A phenylalanine set among aromatic and aliphatic side chains marked the binding site on the target, a DUF4375 domain-containing protein from Paenibacillus. The binder was a helical minibinder of 69 residues. All structures and binding outcomes were computed, with no measurements behind them.

Target sequence: MIIKMQTDVYRSIAQDSLGWKMIEPIIERIKGKDPIEKSQVYAKLTEGQKALFMFFVFHKHTESIDEFYWFSSYFVGDLQAWQALKKGMRQFEDEGMLRLYDQVEALVESYNRKPDRSWREAIVADLEQNEELYGKVSHLYEAYKKQAPATLEHIHYYIQHNVEEFVELVT

Starting binder: DDDDDDDAAEKLSIILLLKFGFLPREAFRDFFRQARPIIIEIRRALENGDDDVSELIDELQDIMSQFDR

Co-folded model of the target and the binder:
């Protein structure tokens, strides 16, 4: 699904905002639609647009260490969406974020995946009750916050070299 | 080797994220707390080749509809 945009508007978008500006109209179109209509929109997305969706849905849930922890665990285990997140990040070629994703995956798996392959539910109290877990999560969360600006730069570069995947520029 | 034969699991995850991935934090957690047992049952049934998941899908859709409003 390709959105039209004036060339002057496109060129005025700040480097760290380009990724969000390319996916935001799609997220707004999805709001309030039923699941069938949402699925139809997603099926029309390009691979670059799908990569943006996966990154930004995850990124929205990294505003605190607690949210970063339990949302990562849900993404890896219960939602089984982690590989789709990584696939998108490979497209953006952010090797630093990919290494962080691998470390996050290993951490939540070690704490929340039971021997029978089921997943325990990650909760905020886990960080309060386990000092070792808190320390490890805190380390990865700080690294994520430091890497995220570079991720936005990789996204910006990808969009600029693949504009037709995201938007039709008009004059 | 990294064969994507788990397309069915990925499709379920994408649908769930399309519906509630951008909900406010508390609403997402409330939804997922209710939906989680049903998602587990659906995945277990699909892994066992059980075709009778329609009631589970209906129950999941009922929960999803609560978070439209």
């Amino acid at each position: 699904m390709i959105i039209k945009m004036q060339t002057d508007v496109y060129r005025s978008i700040a480097q760290d905002s380009l990724g969000w500006k390319m996916i935001e109209p799609i997220i707004e179109r999805i709001k309030g639609k039923d699941p069938i209509e949402k699925s139809q929109v997603y099926a029309k997305l390009t691979e670059g647009q799908k990569a943006l969706f996966m990154f930004f849905v995850f990124h929205k849930h990294t505003e605190s260490i607690d949210e970063f922890y339990w949302f990562s665990s849900y993404f890896v285990g219960d939602l089984q969406a982690w590989q789709a997140l990584k696939k998108g990040m490979r497209q953006f070629e952010d090797e630093g974020m990919l290494r962080l994703y691998d470390q996050v995956e290993a951490l939540v798996e070690s704490y929340n995946r039971k021997p029978d392959r089921s997943w325990r539910e990650a909760i905020v109290a886990d960080l309060e009750q386990n000092e070792e877990l808190y320390g490890k999560v805190s380390h990865l969360y700080e690294a994520y916050k430091k890497q995220a600006p570079a991720t936005l730069e990789h996204i910006h570069y990808y969009i600029q070299h693949n504009v037709e995947e995201f938007v039709e520029l008009v004059t | 080797d990294d064969d994507d034969d788990d397309d069915a699991a990925e499709k379920l995850s994408i649908i769930l994220l399309l519906k509630f991935g951008f909900l406010p934090r508390e609403a997402f957690r409330d939804f997922f707390r209710q939906a989680r047992p049903i998602i587990i049952e659906i995945r277990r049934a699909l892994e066992n080749g059980d075709d009778d998941v329609s009631e589970l899908i209906d129950e999941l859709q009922d929960i999803m509809s609560q978070f439209d409003r």

That phenylalanine, target Phe53, met binder Leu17, Leu18 and Phe22. Each variant was built on the template, the best design at that point. Swapped residues are always the binder's, and their contact partners the target's.

The first variant combined Arg29Phe and Arg69Lys. Arg29, on helix 2, had rested on Trp70, while Arg69 had no lasting contact. Judged against the starting template, the predicted hold was firmer, and both swaps were kept. Phe29 touched Glu67 as well as Trp70. An aromatic neighbor may have suited the tryptophan, though that swap was not isolated.

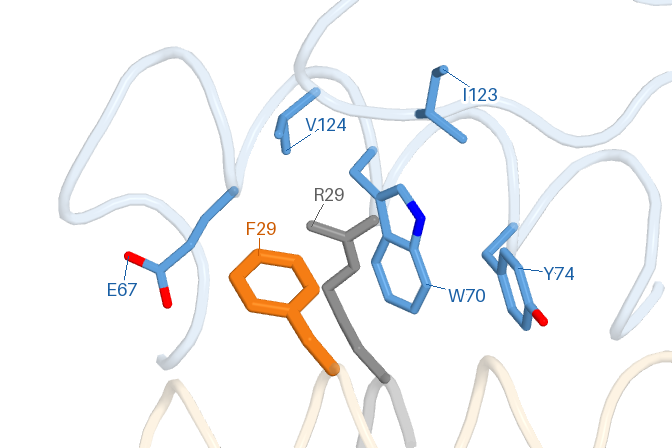
Arg29Phe near target Glu67 and Trp70, with the old side chain gray, the new one orange and target residues blue. These views use one predicted model apiece and draw its polar contacts as dashes; the discussion ignores those that don't recur across predictions.

Ser13Thr, Ala35His and Ser65Arg followed. Only Ser13, on helix 1, had a steady partner, Leu79, whose backbone it hydrogen-bonded. Set against the template, modelled binding was superior, and the swaps were carried forward. Thr13 added a bond to the Gln80 backbone and touched Ala81, Arg65 paired with Asp34 and met Pro35, and His35 stayed free. The added polar bonds plausibly helped.

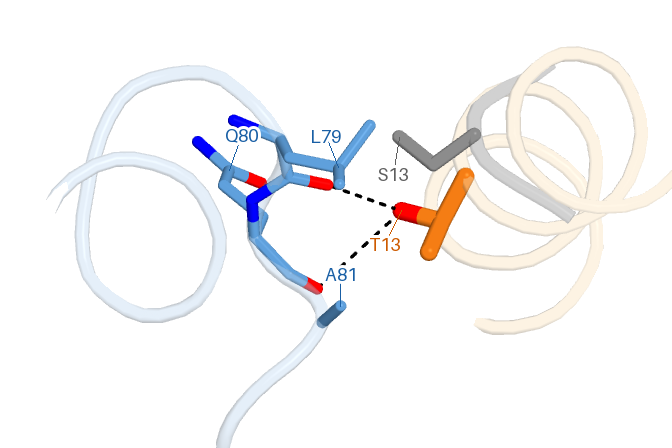
Ser13Thr with target Leu79, Gln80 and Ala81.

Arg25Pro and Phe32Gln altered helix 2, where Arg25 had touched Glu67, Trp70 and Phe71, and Phe32 had touched Tyr74, Asp78 and Leu79. The prediction came out worse than the template's. Pro25 retained only Glu67, and Gln32 only Tyr74, now with a hydrogen bond. The combined loss of packing may have been responsible.

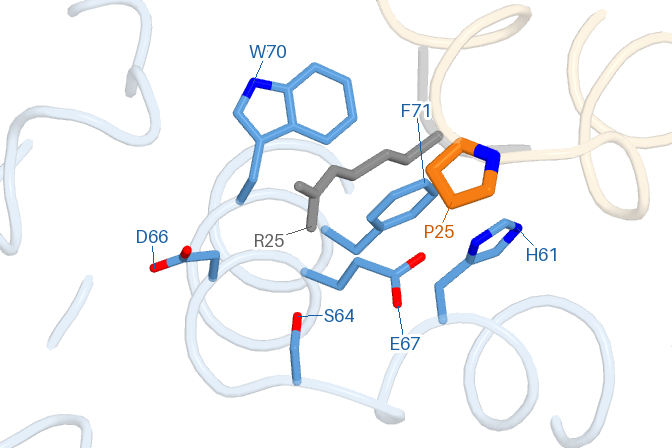
Arg25Pro with target Glu67, Trp70 and Phe71.

Ile15Phe, Phe29Val and Ile40Phe came together. The isoleucines had grazed Ser39 and Asp78 respectively, and Phe29 had lain against Trp70 and Tyr74. The computed hold was far looser. Phe15 met Pro35 and Ser39, and Phe40 met Asp78, but Val29 lost Tyr74 and binder Thr13, Arg36 and Arg65 lost polar bonds. Redistributing bulk perhaps shifted the binder.

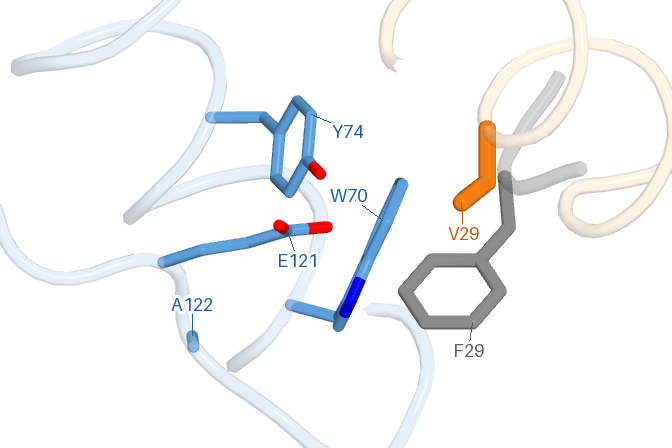
Phe29Val with target Trp70, Tyr74 and Glu121.

Ile15Leu and Asp68Thr replaced the helix 1 residue that skimmed Ser39 and an unengaged tail residue. Predicted binding proved superior, making this the template. Leu15 settled against Pro35, while Thr68 stayed free. Leucine's shape may have fitted better there, although either swap could have contributed.

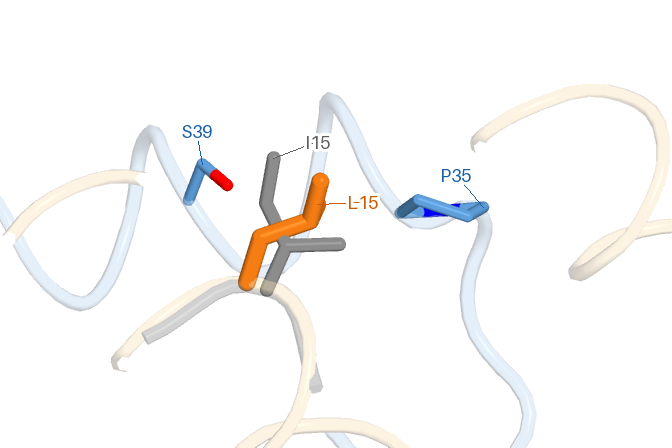
Ile15Leu with target Pro35 and Ser39.

Next came Glu10Gln, Leu17Ile and Phe22Met. Glu10 had no steady partner, while Leu17 had contacted Phe53, Met54, Val57, Phe75 and Leu79. Phe22, in a loop, had nestled among Trp20, Ile27, Phe53, Phe56, Val57 and Lys60. The variant was predicted to bind worse. Gln10 brushed Ala84, Ile17 lost Leu79, and Met22 lost all the aromatic partners, suggesting that a flexible chain filled this pocket less well than a ring.

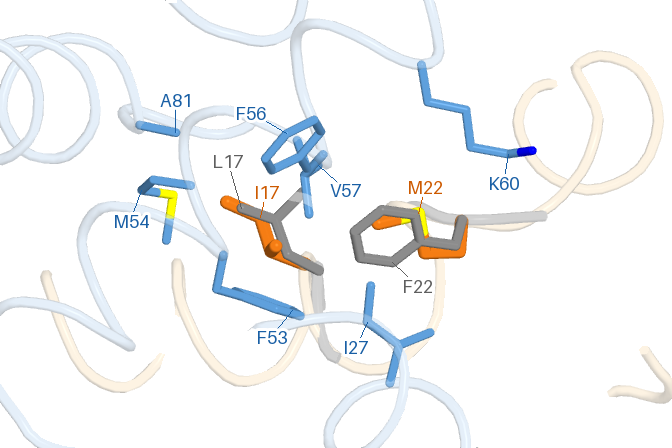
Phe22Met and Leu17Ile with target Ile27, Phe53, Phe56 and Val57.

Thr13Gln and Phe28Ala changed the residue bonded to the Leu79 and Gln80 backbone and a helix 2 ring touching Trp70, Phe71 and Leu79. The modelled grip was much looser. Gln13 lost the Leu79 bond, and Ala28 scarcely reached the aromatics, probably leaving hydrophobic surface uncovered.

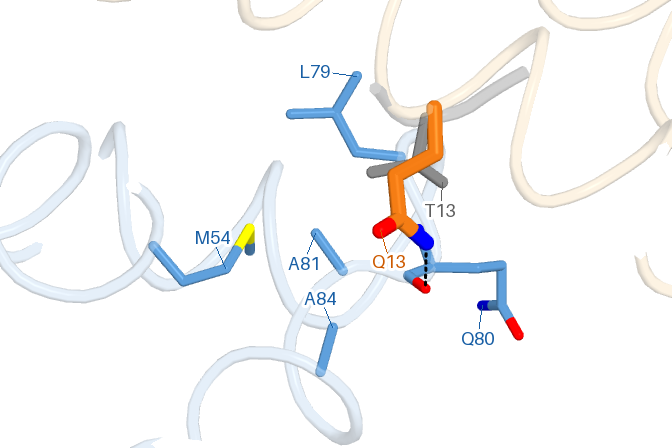
Thr13Gln with target Leu79, Gln80 and Ala81.

Phe32Gln was then made alone, replacing a ring against Tyr74 and Leu79. Predicted binding was indistinguishable from the template's, and the swap was not kept. Gln32 left Leu79 but hydrogen-bonded to Tyr74 and Asp78, apparently an even trade of nonpolar for polar contact.

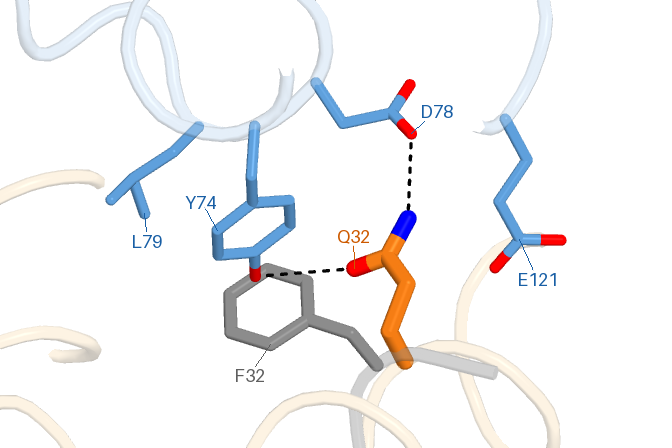
Phe32Gln with target Tyr74, Asp78 and Leu79.

Phe20Val shrank a helix 1 residue with no stable target contact. Computed binding was better, and the variant became the template. Val20 was equally unengaged, so its own contacts did not explain the gain. Binder Phe28, Arg36 and Gln61 picked up target Tyr74, Asp78 and Pro35 respectively, hinting at an indirect effect on seating.

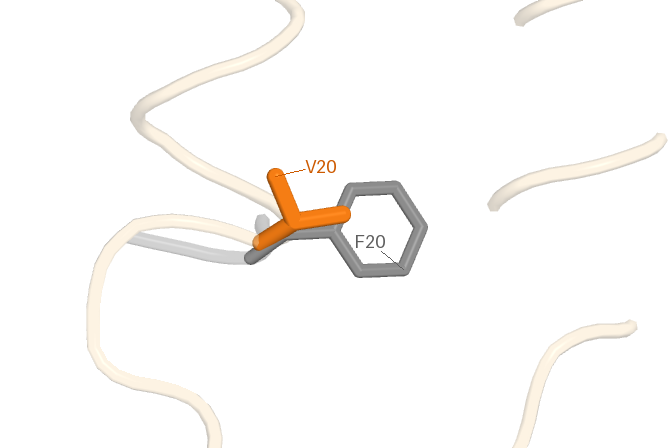
Phe20Val, with no target residue near enough to be drawn.

Glu59Gln and Gln61Leu lay on helix 3, where Glu59 had been free and Gln61 had touched Pro35. The expected hold was neither firmer nor looser, so the template stood. Leu61 also reached Ile36, but this extra hydrophobic contact seemed to add little.

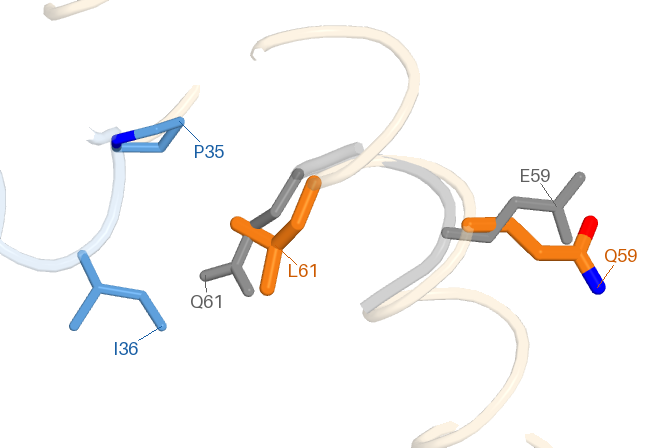
Gln61Leu and Glu59Gln with target Pro35 and Ile36.

Phe32Gln and Gln61Leu returned with Ile39Val. Phe32 had covered Tyr74, Asp78 and Leu79, Gln61 had met Pro35, and Ile39 had grazed Asp78. Modelled binding was inferior to the template's. Val39 still grazed Asp78 and Leu61 added Ile36, but Gln32 touched Tyr74 and Glu121 without hydrogen bonds, possibly leaving the lost ring uncompensated.

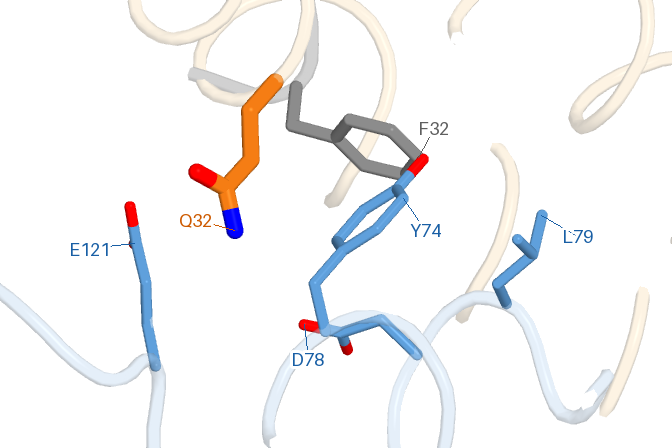
Phe32Gln with target Tyr74, Asp78, Leu79 and Glu121.

Phe22Tyr, Phe32Leu and Gln61Glu changed the residues facing the aromatic pocket, Tyr74 and Pro35, respectively. The prediction was far worse. The binder could not be placed reliably on the target, so no contacts were available to explain the drop.

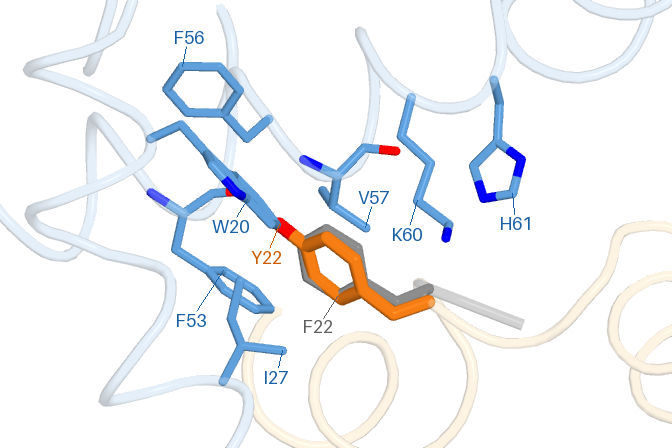
Phe22Tyr with target Trp20, Ile27, Phe53 and Phe56.

Phe22Ile and Phe32Tyr again replaced the rings in the pocket and beside Tyr74. The predicted hold was far looser than the template's. Tyr32 hydrogen-bonded to Asp78, but Ile22 lay against Ile30, Lys31 and Lys38, and binder Thr13, Leu18 and Gly21 lost hydrogen bonds. Vacating the pocket was the likelier cause.

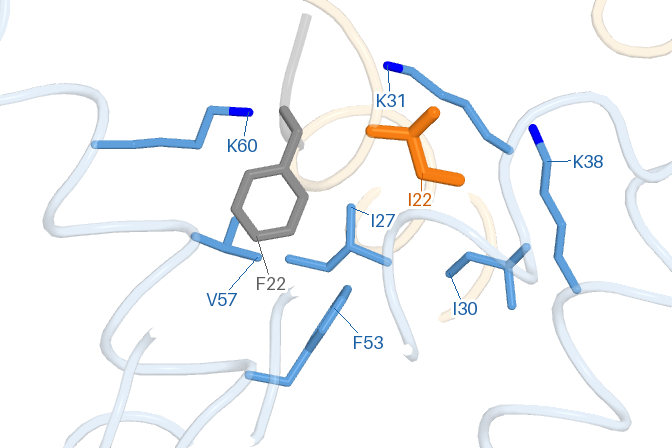
Phe22Ile with target Ile30, Lys31, Lys38 and Phe53.

Arg25Pro was paired with Ser54Pro. Arg25 had leaned on Glu67 and Phe71, while Ser54 had no regular partner. Computed binding could not be told apart from the template's, and neither swap was retained. Pro25 kept both contacts, suggesting that they did not require a positive charge.

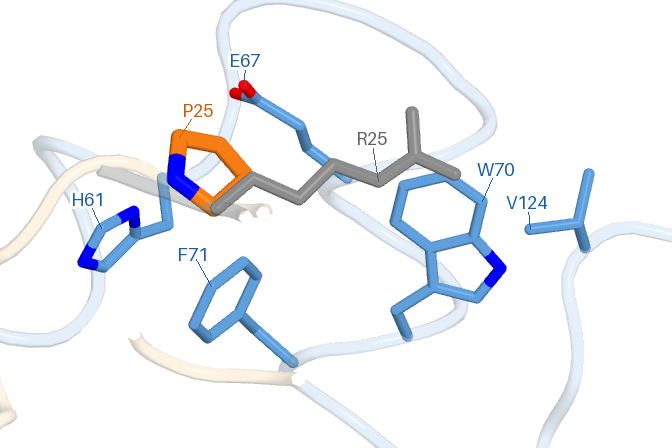
Arg25Pro with target His61, Glu67 and Phe71.

Phe29Tyr and Arg65Ser altered a ring against Trp70 and Glu121 and the arginine paired with Asp34. Predicted binding was greatly inferior. Tyr29 kept only Trp70, Ser65 touched Pro35 without the salt bridge, and binder Thr13 lost its bonds to the target backbone. Losing these polar anchors plausibly mattered, though the swaps were not separated.

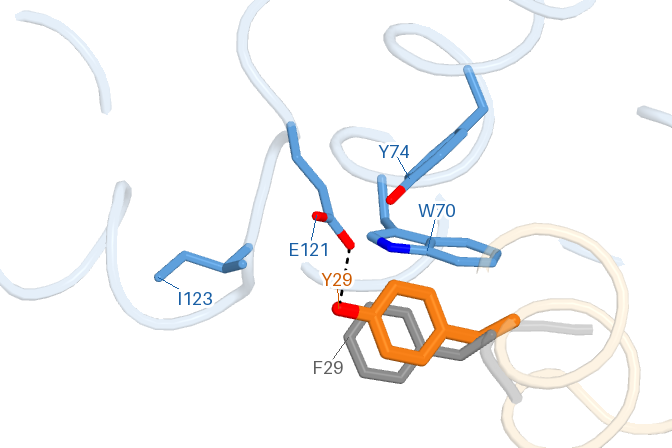
Phe29Tyr with target Trp70, Tyr74 and Glu121.

Leu17Ile, Phe28Leu and Phe29Tyr replaced residues whose partners included Phe53, Phe71 and Trp70, respectively. The modelled result was about equivalent, leaving the template unchanged. Ile17 exchanged Leu79 for Ala81, Leu28 met His61, Trp70 and Phe71, and Tyr29 met Trp70 and Val124. These conservative swaps apparently preserved enough hydrophobic cover.

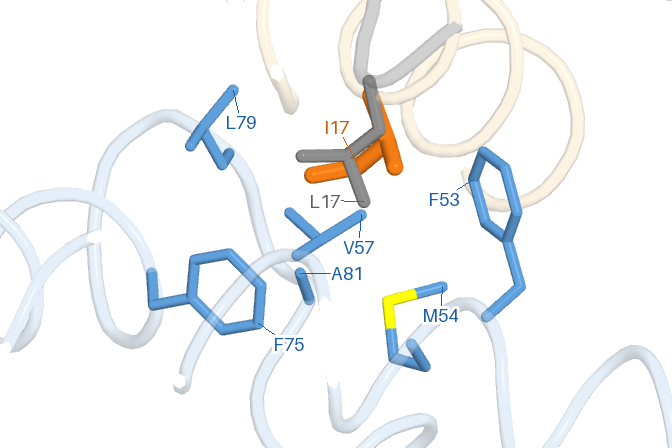
Leu17Ile with target Phe53, Met54, Val57 and Phe75.

Gly21Ala accompanied Arg25Pro. The Gly21 backbone had hydrogen-bonded to His61, and Arg25 had touched Glu67 and Phe71. The predicted hold was neither tighter nor looser, and the template stayed. Ala21 kept the bond and added Val57, while Pro25 moved to Trp70. Packing lost by binder Leu17, Leu18 and Phe22 may have offset any gain.

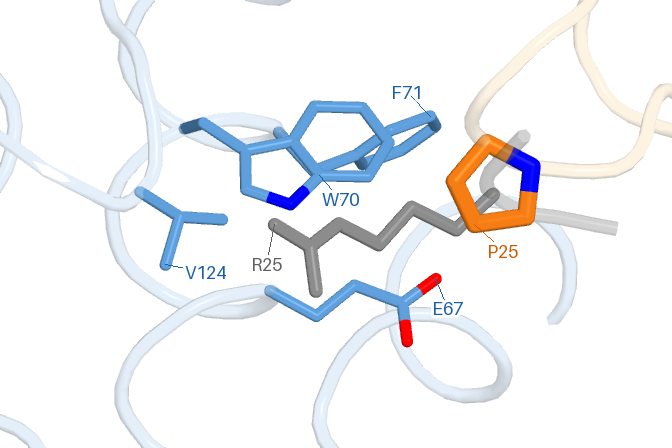
Arg25Pro with target Glu67, Trp70, Phe71 and Val124.

The best design overall carried Ser13Thr, Ile15Leu, Phe20Val, Arg29Phe, Ala35His, Ser65Arg, Asp68Thr and Arg69Lys. It was predicted to bind far better than the start, with a confidently modelled interface.

Final binder: DDDDDDDAAEKLTILLLLKVGFLPREAFFDFFRQHRPIIIEIRRALENGDDDVSELIDELQDIMRQFTK

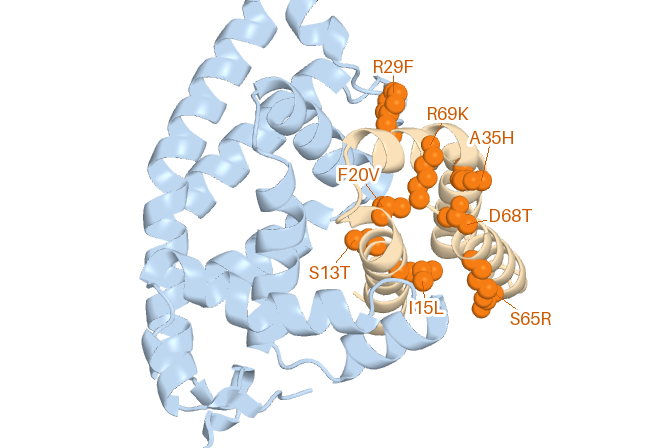
The final complex, with the target pale blue, the binder pale orange and side chains that differ from the start as orange spheres.

The predictions favored a hydrophobic center, with binder Leu17, Leu18 and Phe22 gathered around target Phe53. Every variant replacing Phe22 fared worse, though each carried other swaps. On helix 2, they favored large hydrophobic side chains at binder positions 28 and 29, over target Trp70, Phe71 and Tyr74. Position 32 accepted glutamine as a lone swap, when it formed hydrogen bonds, but the combinations containing it fell behind.

Around that center, the favored design had polar anchors: binder Thr13 and Arg43 at the backbone around target Leu79, binder Arg33 and Arg36 at the acidic patch of target Asp78 and Glu121, and binder Arg65 at target Asp34. Valine was preferred to phenylalanine at binder position 20, despite making no steady contact. Judging from combined swaps, the changes to avoid were replacing Phe22, placing small side chains at positions 28 or 29, and disturbing the bonds made by Thr13 and Arg65.